Substitutions in a minibinder against a helix-turn-helix protein

The target was a helix-turn-helix domain-containing protein from Alphaproteobacteria.

Target sequence: MDGAVARAVKLINDGALDAESVVSLAMRLGISSRHLARLFERYVGATPRQLAKTLRVQRAKRLLDAGGRTMTDIAFQAGFGSLRRFNAAFAEFYGRAPSSLRAKKNRG

Starting binder, 75 residues: MSEEKIYEIAERFEDLKRELKLLKFLVRVFIKIAEMAKNDMDEEDARELISMMLTKVKEQLKSVAKEAEKIEEMA

Structure prediction before any mutation:
Amino acid sequence: MDGAVARAVKLINDGALDAESVVSLAMRLGISSRHLARLFERYVGATPRQLAKTLRVQRAKRLLDAGGRTMTDIAFQAGFGSLRRFNAAFAEFYGRAPSSLRAKKNRG
Amino acid sequence: MSEEKIYEIAERFEDLKRELKLLKFLVRVFIKIAEMAKNDMDEEDARELISMMLTKVKEQLKSVAKEAEKIEEMA
């Protein structure tokens, strides 16, 4: 495995694909997007976008559980580009809206 | 057991199942990276990447435990 995969995963964890494309990320690494995709298939076992989305959802869930933030604040702090994208990702992963996951916790 | 309580317990189990799915994904990625780091990665890069992914796995494990605890409290 060359160092490009390690750098890519670190950048994704730091929010690289939150606002930029896989092509842009590959360019920062000095490789083609096709090569980056092959490295992820071989060494990570997930696509760059799949990893980014999963980590973003994980960050959002932690912020949601911590309380004290609006849904808009959670969405943007977790790295979503809009409240709509945040809601869509949560519905995909959890089968229900982020506000429904919070309602019981925020009574206190 | 009331119908309302049955529904609430079922929702908590669905939440737990989804948290376990996330954990499964992160563990799979962690294991793959650890396997490939043995011979193919700069030592510093490997250490940092493994440490970072371990943190993500540990965070998700805590989240799974928290969801399981909610079910326990309903008993």

All structures and effects of sequence changes were computed predictions, not measurements.

Step 1. Should the binder carry leucine 26 to phenylalanine and methionine 52 to isoleucine, the model predicted, its affinity would rise. On the first helix, Leu26 had only grazed target Thr54, Leu55 and Gln58, whereas the larger ring rested against them. On the second, Ile52 kept methionine's contacts with target Val9 and Asn13 and added Lys10. Fuller packing plausibly helped, and the pair became the incumbent.

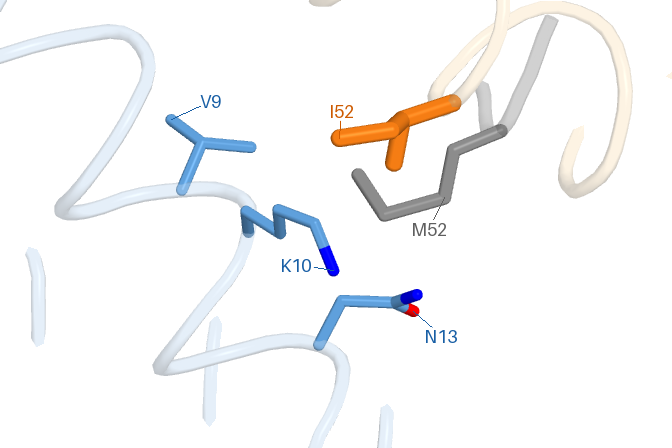
Methionine 52 to isoleucine beside target Val9, Lys10 and Asn13, with the old side chain gray, the new one orange and target residues blue. Dashes in these pictures mark polar contacts in a single prediction; the text goes by what most predictions agree on, which may be fewer bonds.

Step 2. If arginine 12 to tyrosine and arginine 18 to tyrosine were engineered in, the target was predicted to find the binder a looser partner. Tyr12 removed a like charge near target Arg96 but made no lasting contact. Tyr18 extended its position's packing from target Tyr94 to Phe93 and Gly95. Apart from a lost salt bridge between binder Glu67 and target Lys61, the contacts offered little explanation.

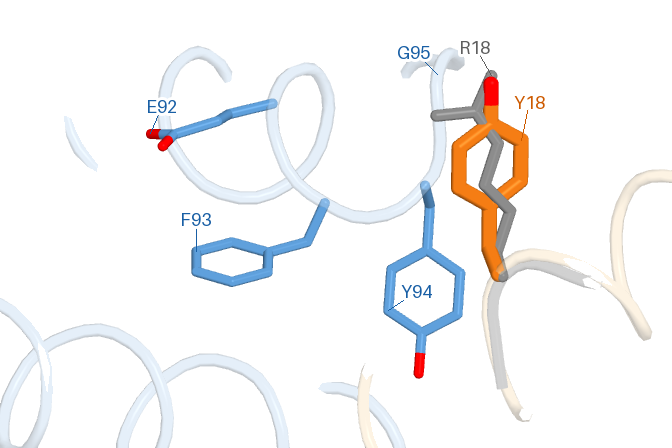
Arginine 18 to tyrosine near target Phe93, Tyr94 and Gly95.

Step 3. Note: phenylalanine 25 to arginine with methionine 36 to phenylalanine was expected to weaken the complex. Phe25 had nestled against target Ala46, Gln50, Leu51 and Thr54, and the charged arginine left this largely nonpolar patch for Phe93. Phe36 kept methionine's partners, target Arg42 and Tyr43, making position 25 the likelier cause.

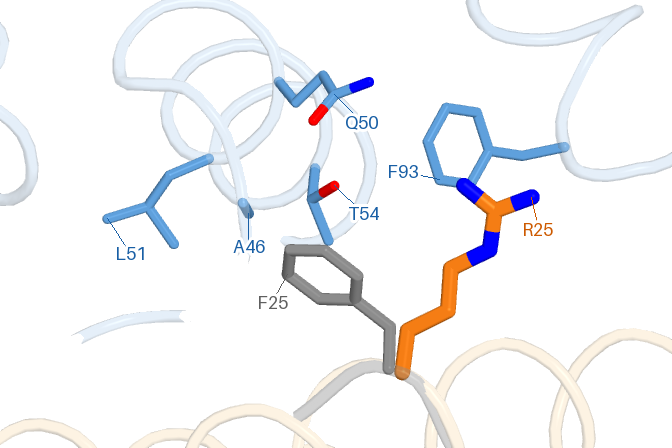
Phenylalanine 25 to arginine near target Ala46, Gln50, Leu51, Thr54 and Phe93.

Step 4. By the model's reckoning, the variant with glutamate 19 to tyrosine and glutamate 59 to leucine was a far weaker binder than the incumbent. Glu19 had formed a salt bridge with target Lys61 and a hydrogen bond with Tyr94; tyrosine merely lay against both. Leu59 likewise traded a salt bridge with target Arg62 for packing. Nonpolar contact apparently could not replace these polar interactions together.

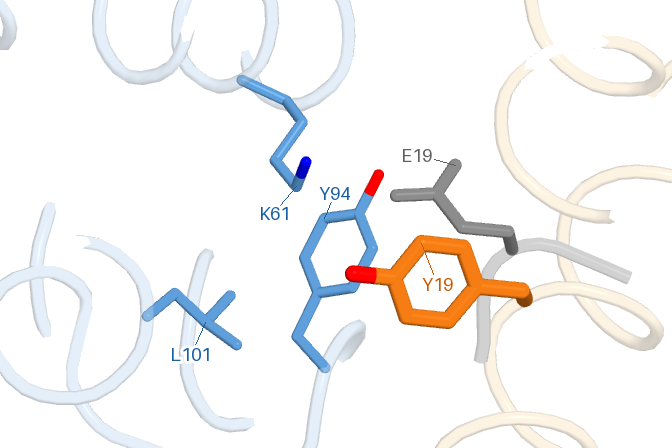
Glutamate 19 to tyrosine beside target Lys61 and Tyr94.

Step 5. When glutamate 4 to tyrosine and arginine 18 to tyrosine were modeled, the complex was essentially unaffected, and the incumbent stayed. Position 4 had no persistent target contact either way, while Tyr18 again reached target Phe93 as well as Tyr94. Its tolerance here suggested that replacing Arg12 had been the liability in step 2.

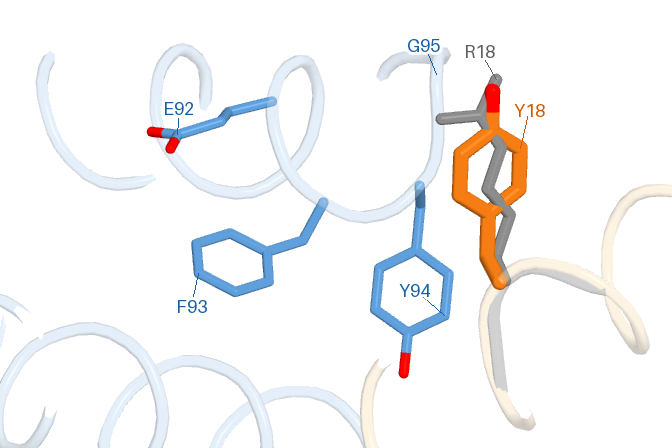
Arginine 18 to tyrosine near target Glu92, Phe93, Tyr94 and Gly95.

Step 6. Should the binder carry arginine 18 to histidine and lysine 32 to arginine, its predicted affinity would hold steady. His18 added hydrogen bonds to the target backbone at Phe93 and Tyr94, and Arg32 at Glu41 and Arg42, while binder Arg28 lost one to target Gly45. The new bonds may only have replaced bonds to water. Neither substitution was kept.

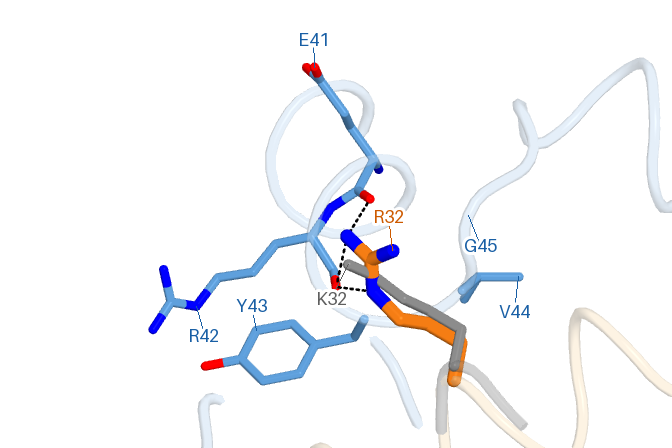
Lysine 32 to arginine near target Glu41, Arg42 and Val44.

Step 7. If aspartate 45 to tyrosine and glutamine 60 to methionine were introduced, the target was expected to find the binder a much looser partner. Tyr45 spread from target Ala6 onto Asp2 and Gly3. Met60 touched target Gln58 but lacked glutamine's hydrogen bond to it, and binder Lys56 lost its backbone bond to the same residue. Disrupting that small network may have outweighed the added packing.

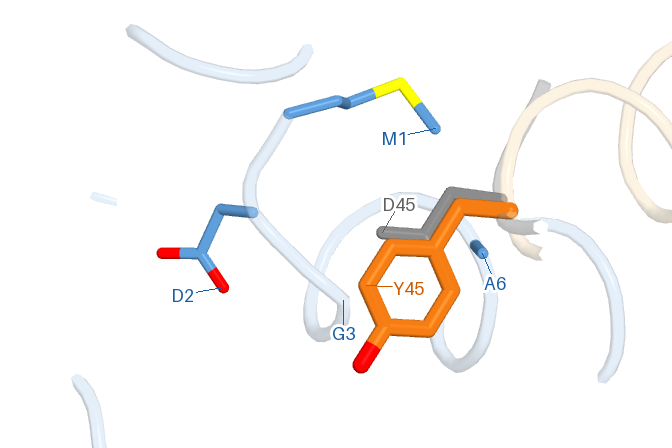
Aspartate 45 to tyrosine near target Asp2, Gly3 and Ala6.

Step 8. Note: arginine 28 to alanine with glutamate 48 to lysine was expected to leave the complex about unchanged. Ala28 gave up a hydrogen bond to the backbone of target Gly45, and Lys48 lost glutamate's faint contact with target Ala6 and Lys10. Both positions seemed peripheral, and the incumbent stayed.

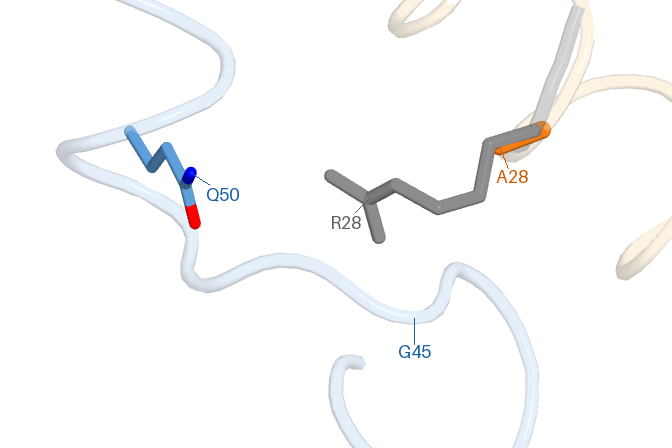
Arginine 28 to alanine near target Gly45 and Gln50.

Step 9. By the model's reckoning, methionine 41 to alanine with lysine 56 to glutamine gave a weaker binder than the incumbent. In the binder's loop, Met41 had leaned on target Tyr43; alanine touched Met1 instead, and neighboring Asp40 lost its salt bridge with target Arg42. Gln56 preserved lysine's contacts with target Asn13, Leu55 and Gln58, so the loop was the more visible suspect.

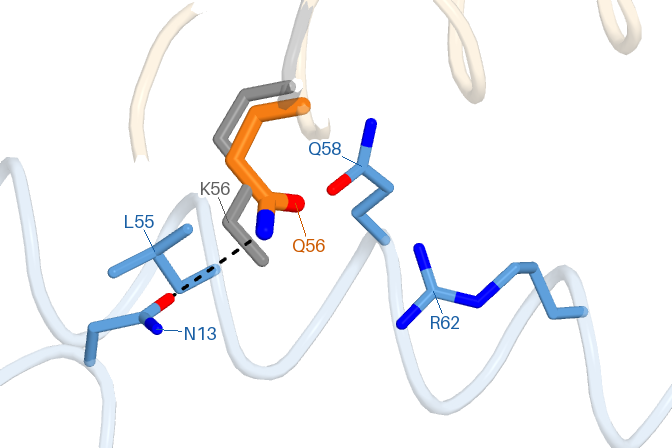
Lysine 56 to glutamine beside target Asn13, Leu55 and Gln58.

Step 10. When arginine 12 to threonine and phenylalanine 26 to tyrosine were modeled, the complex was destabilized. Tyr26 kept the ring's packing and added hydrogen bonds to target Gln58 and the Thr54 backbone, while Thr12 made no stable contact. The contacts did not explain the decline, although this was the second loss involving Arg12.

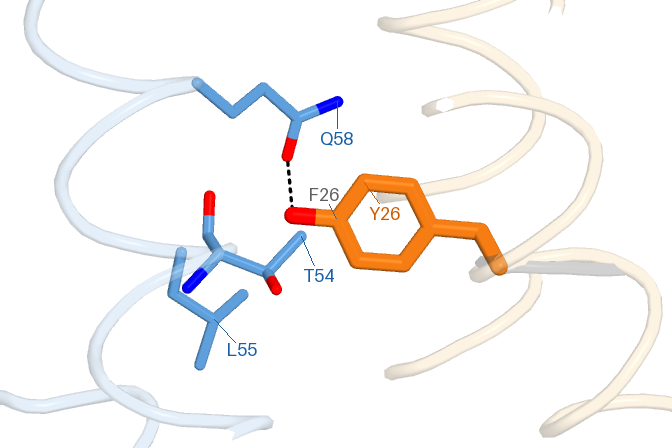
Phenylalanine 26 to tyrosine against target Thr54, Leu55 and Gln58.

Step 11. Should the binder carry glutamate 19 to leucine and glutamine 60 to lysine, its computed affinity would fall sharply. The model could not place this variant reliably, so its contacts were unknown. Leucine could not reproduce Glu19's bonds to target Lys61 and Tyr94, and lysine replaced the amide that had bonded target Gln58. Either change could have been responsible.

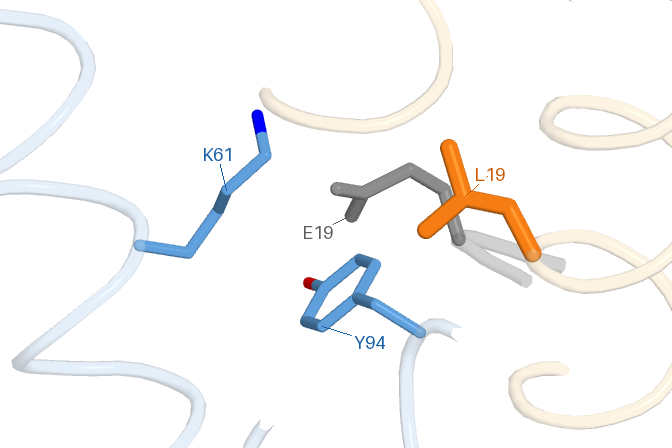
Glutamate 19 to leucine near target Lys61 and Tyr94, with the variant laid onto the earlier design's pose.

Step 12. If glutamate 4 to serine and phenylalanine 25 to isoleucine were built in, the target was predicted to find the binder a far looser partner. Position 4 remained out of contact. Ile25, like arginine before it, abandoned target Ala46, Gln50, Leu51 and Thr54 for Phe93. Hydrophobicity alone seemed insufficient; the patch probably needed the ring's reach and flat shape.

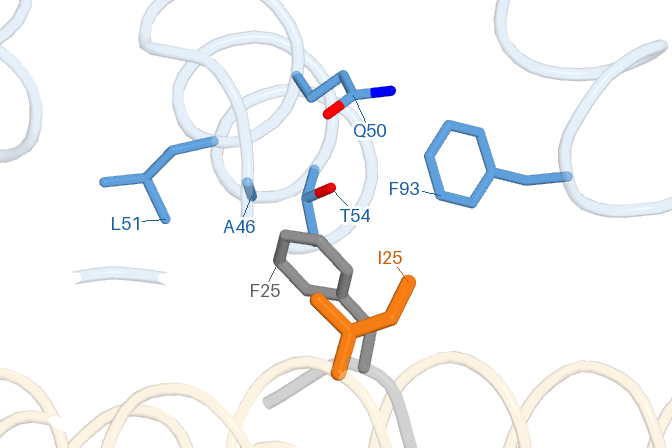
Phenylalanine 25 to isoleucine near target Ala46, Gln50, Leu51, Thr54 and Phe93.

Step 13. Note: isoleucine 33 to valine with aspartate 40 to asparagine was expected to leave the complex much as it was. Either side chain at 33 only brushed target Tyr43. In the loop, Asn40 exchanged a salt bridge with target Arg42 and a backbone bond to Tyr43 for packing on Tyr43, suggesting that this charge was dispensable. The pair was not retained.

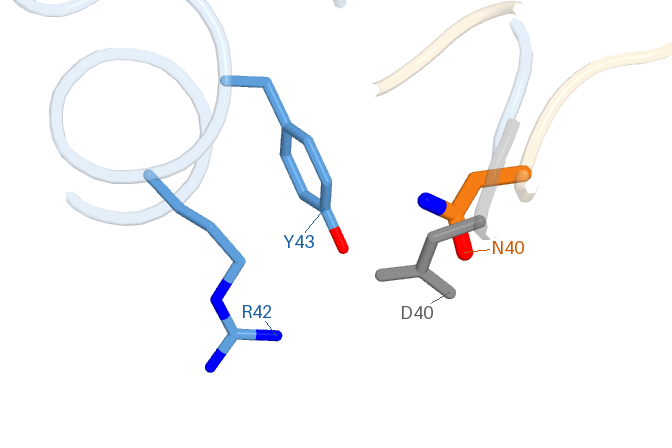
Aspartate 40 to asparagine beside target Arg42 and Tyr43.

Step 14. By the model's reckoning, the variant with arginine 18 to histidine and glutamate 59 to tyrosine was about as good a binder as the incumbent, which stayed. His18 again bonded the backbone of target Phe93 and Tyr94. Tyr59 swapped the salt bridge with target Arg62 for packing on Gln58 and Arg62. That this bridge could go pointed to Glu19 as the costlier loss in step 4.

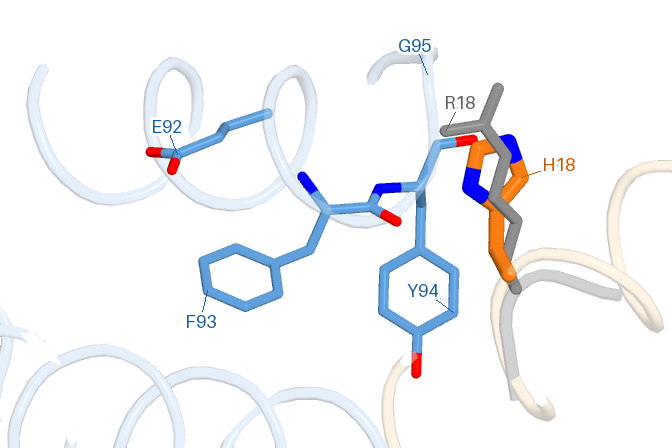
Arginine 18 to histidine beside target Phe93 and Tyr94.

Step 15. When phenylalanine 26 to leucine and glutamate 67 to aspartate were modeled, the complex was largely unaffected. Leu26 returned to skimming target Thr54, Leu55 and Gln58, and Asp67 kept the salt bridge with target Lys61. This hinted that Ile52 had mattered more in step 1, though Asp67 could have masked a loss. The incumbent kept Phe26 and Glu67.

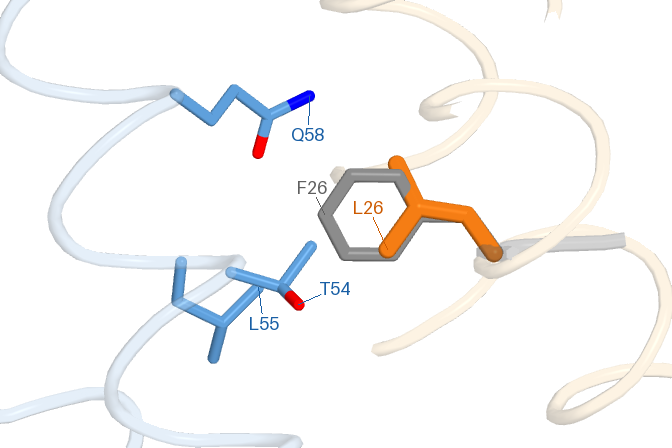
Phenylalanine 26 to leucine near target Thr54, Leu55 and Gln58.

Step 16. Should the binder carry leucine 49 to tryptophan and glutamate 67 to histidine, its predicted affinity would drop steeply. Trp49 added target Val5 to leucine's partners, Ala6 and Val9. His67 hardly reached target Lys61, which lost its salt bridges from both binder positions 67 and 19. Leaving that lysine unpaired, or wedging in a bulky ring, could have caused the decline.

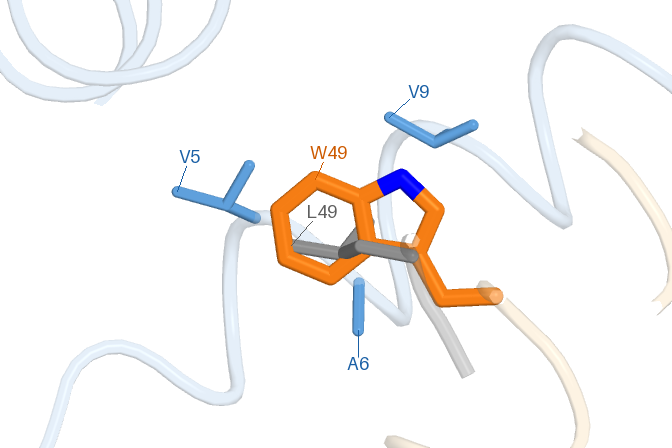
Leucine 49 to tryptophan against target Val5, Ala6 and Val9.

Step 17. If aspartate 15 to threonine and glutamate 59 to aspartate were engineered in, the target was predicted to find the binder a tighter partner. On the first helix, Thr15 gave up a salt bridge with target Arg96 and settled against Tyr94 and Leu101, surfaces suited to its methyl group. Asp59 kept the bridge to target Arg62. Binder Arg12 no longer sat near Arg96, and binder Lys70 paired with target Asp65. Neither substitution was isolated, and both entered the incumbent.

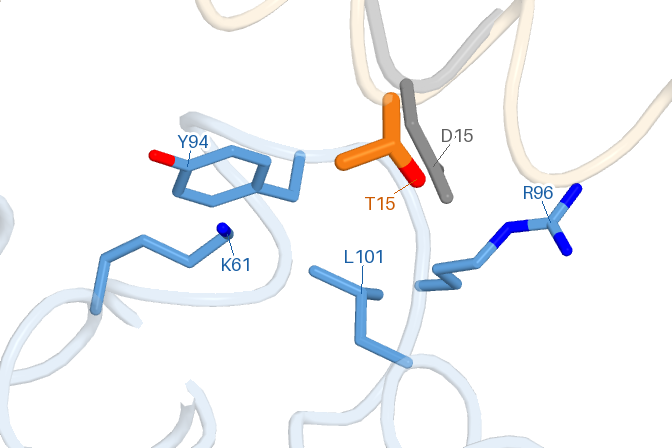
Aspartate 15 to threonine near target Tyr94, Arg96 and Leu101.

Step 18. Note: aspartate 45 to glutamate with glutamine 60 to asparagine was expected to weaken the complex greatly. Glu45 left target Ala6 and only grazed Gly3 and Arg7, while the shorter Asn60 lost the hydrogen bond to target Gln58. Both kept their chemistry, so side-chain length seemed to matter at one or both sites.

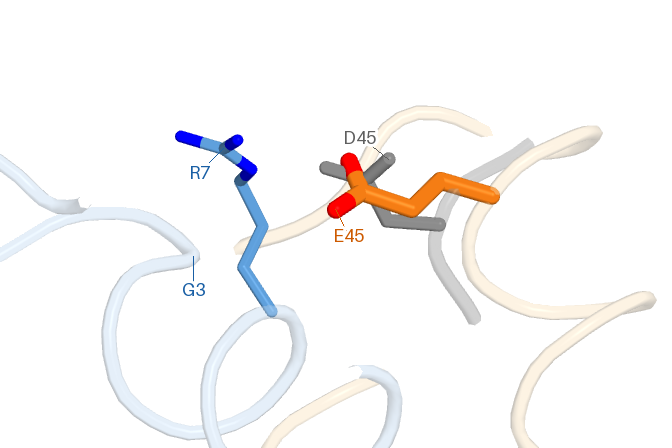
Aspartate 45 to glutamate near target Gly3 and Arg7, with the old binder laid onto the new pose.

The best design came from step 17 and carried Thr15, Phe26, Ile52 and Asp59. It was predicted to bind far better than the start, with a confidently modeled interface.

Final sequence: MSEEKIYEIAERFETLKRELKLLKFFVRVFIKIAEMAKNDMDEEDARELISIMLTKVKDQLKSVAKEAEKIEEMA

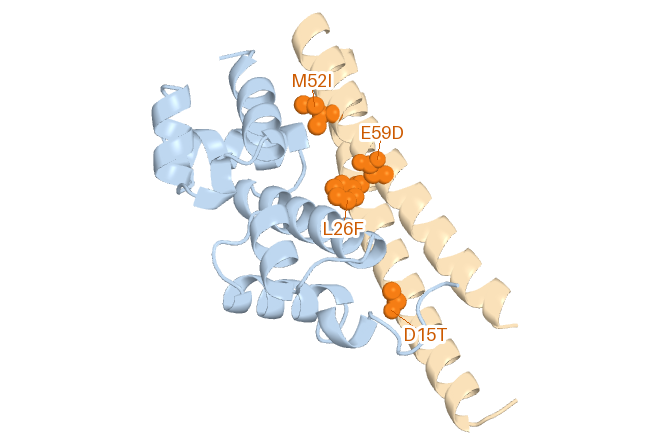
The final complex, with the target pale blue, the binder pale orange and side chains differing from the start as orange spheres.

Although substitutions were always paired, the predictions favored three likely anchors on the binder: phenylalanine at 25 against target Ala46, Gln50, Leu51 and Thr54; glutamate at 19 beside target Lys61 and Tyr94; and glutamine at 60 bonded to target Gln58. Every variant replacing one fared worse.

Around these, the predictions favored modest packing residues, with Ile52 and Leu49 against target Val9 and Thr15 against target Tyr94 and Leu101, plus an acid at 67 facing target Lys61. Binder positions 18, 28, 32, 40, 48 and 59 tolerated change, and 26 accepted phenylalanine or leucine. Changes to avoid, on less certain evidence, were replacing Arg12 or Asp45, shrinking Met41 and enlarging Leu49. Extra contacts alone were a poor guide to predicted affinity.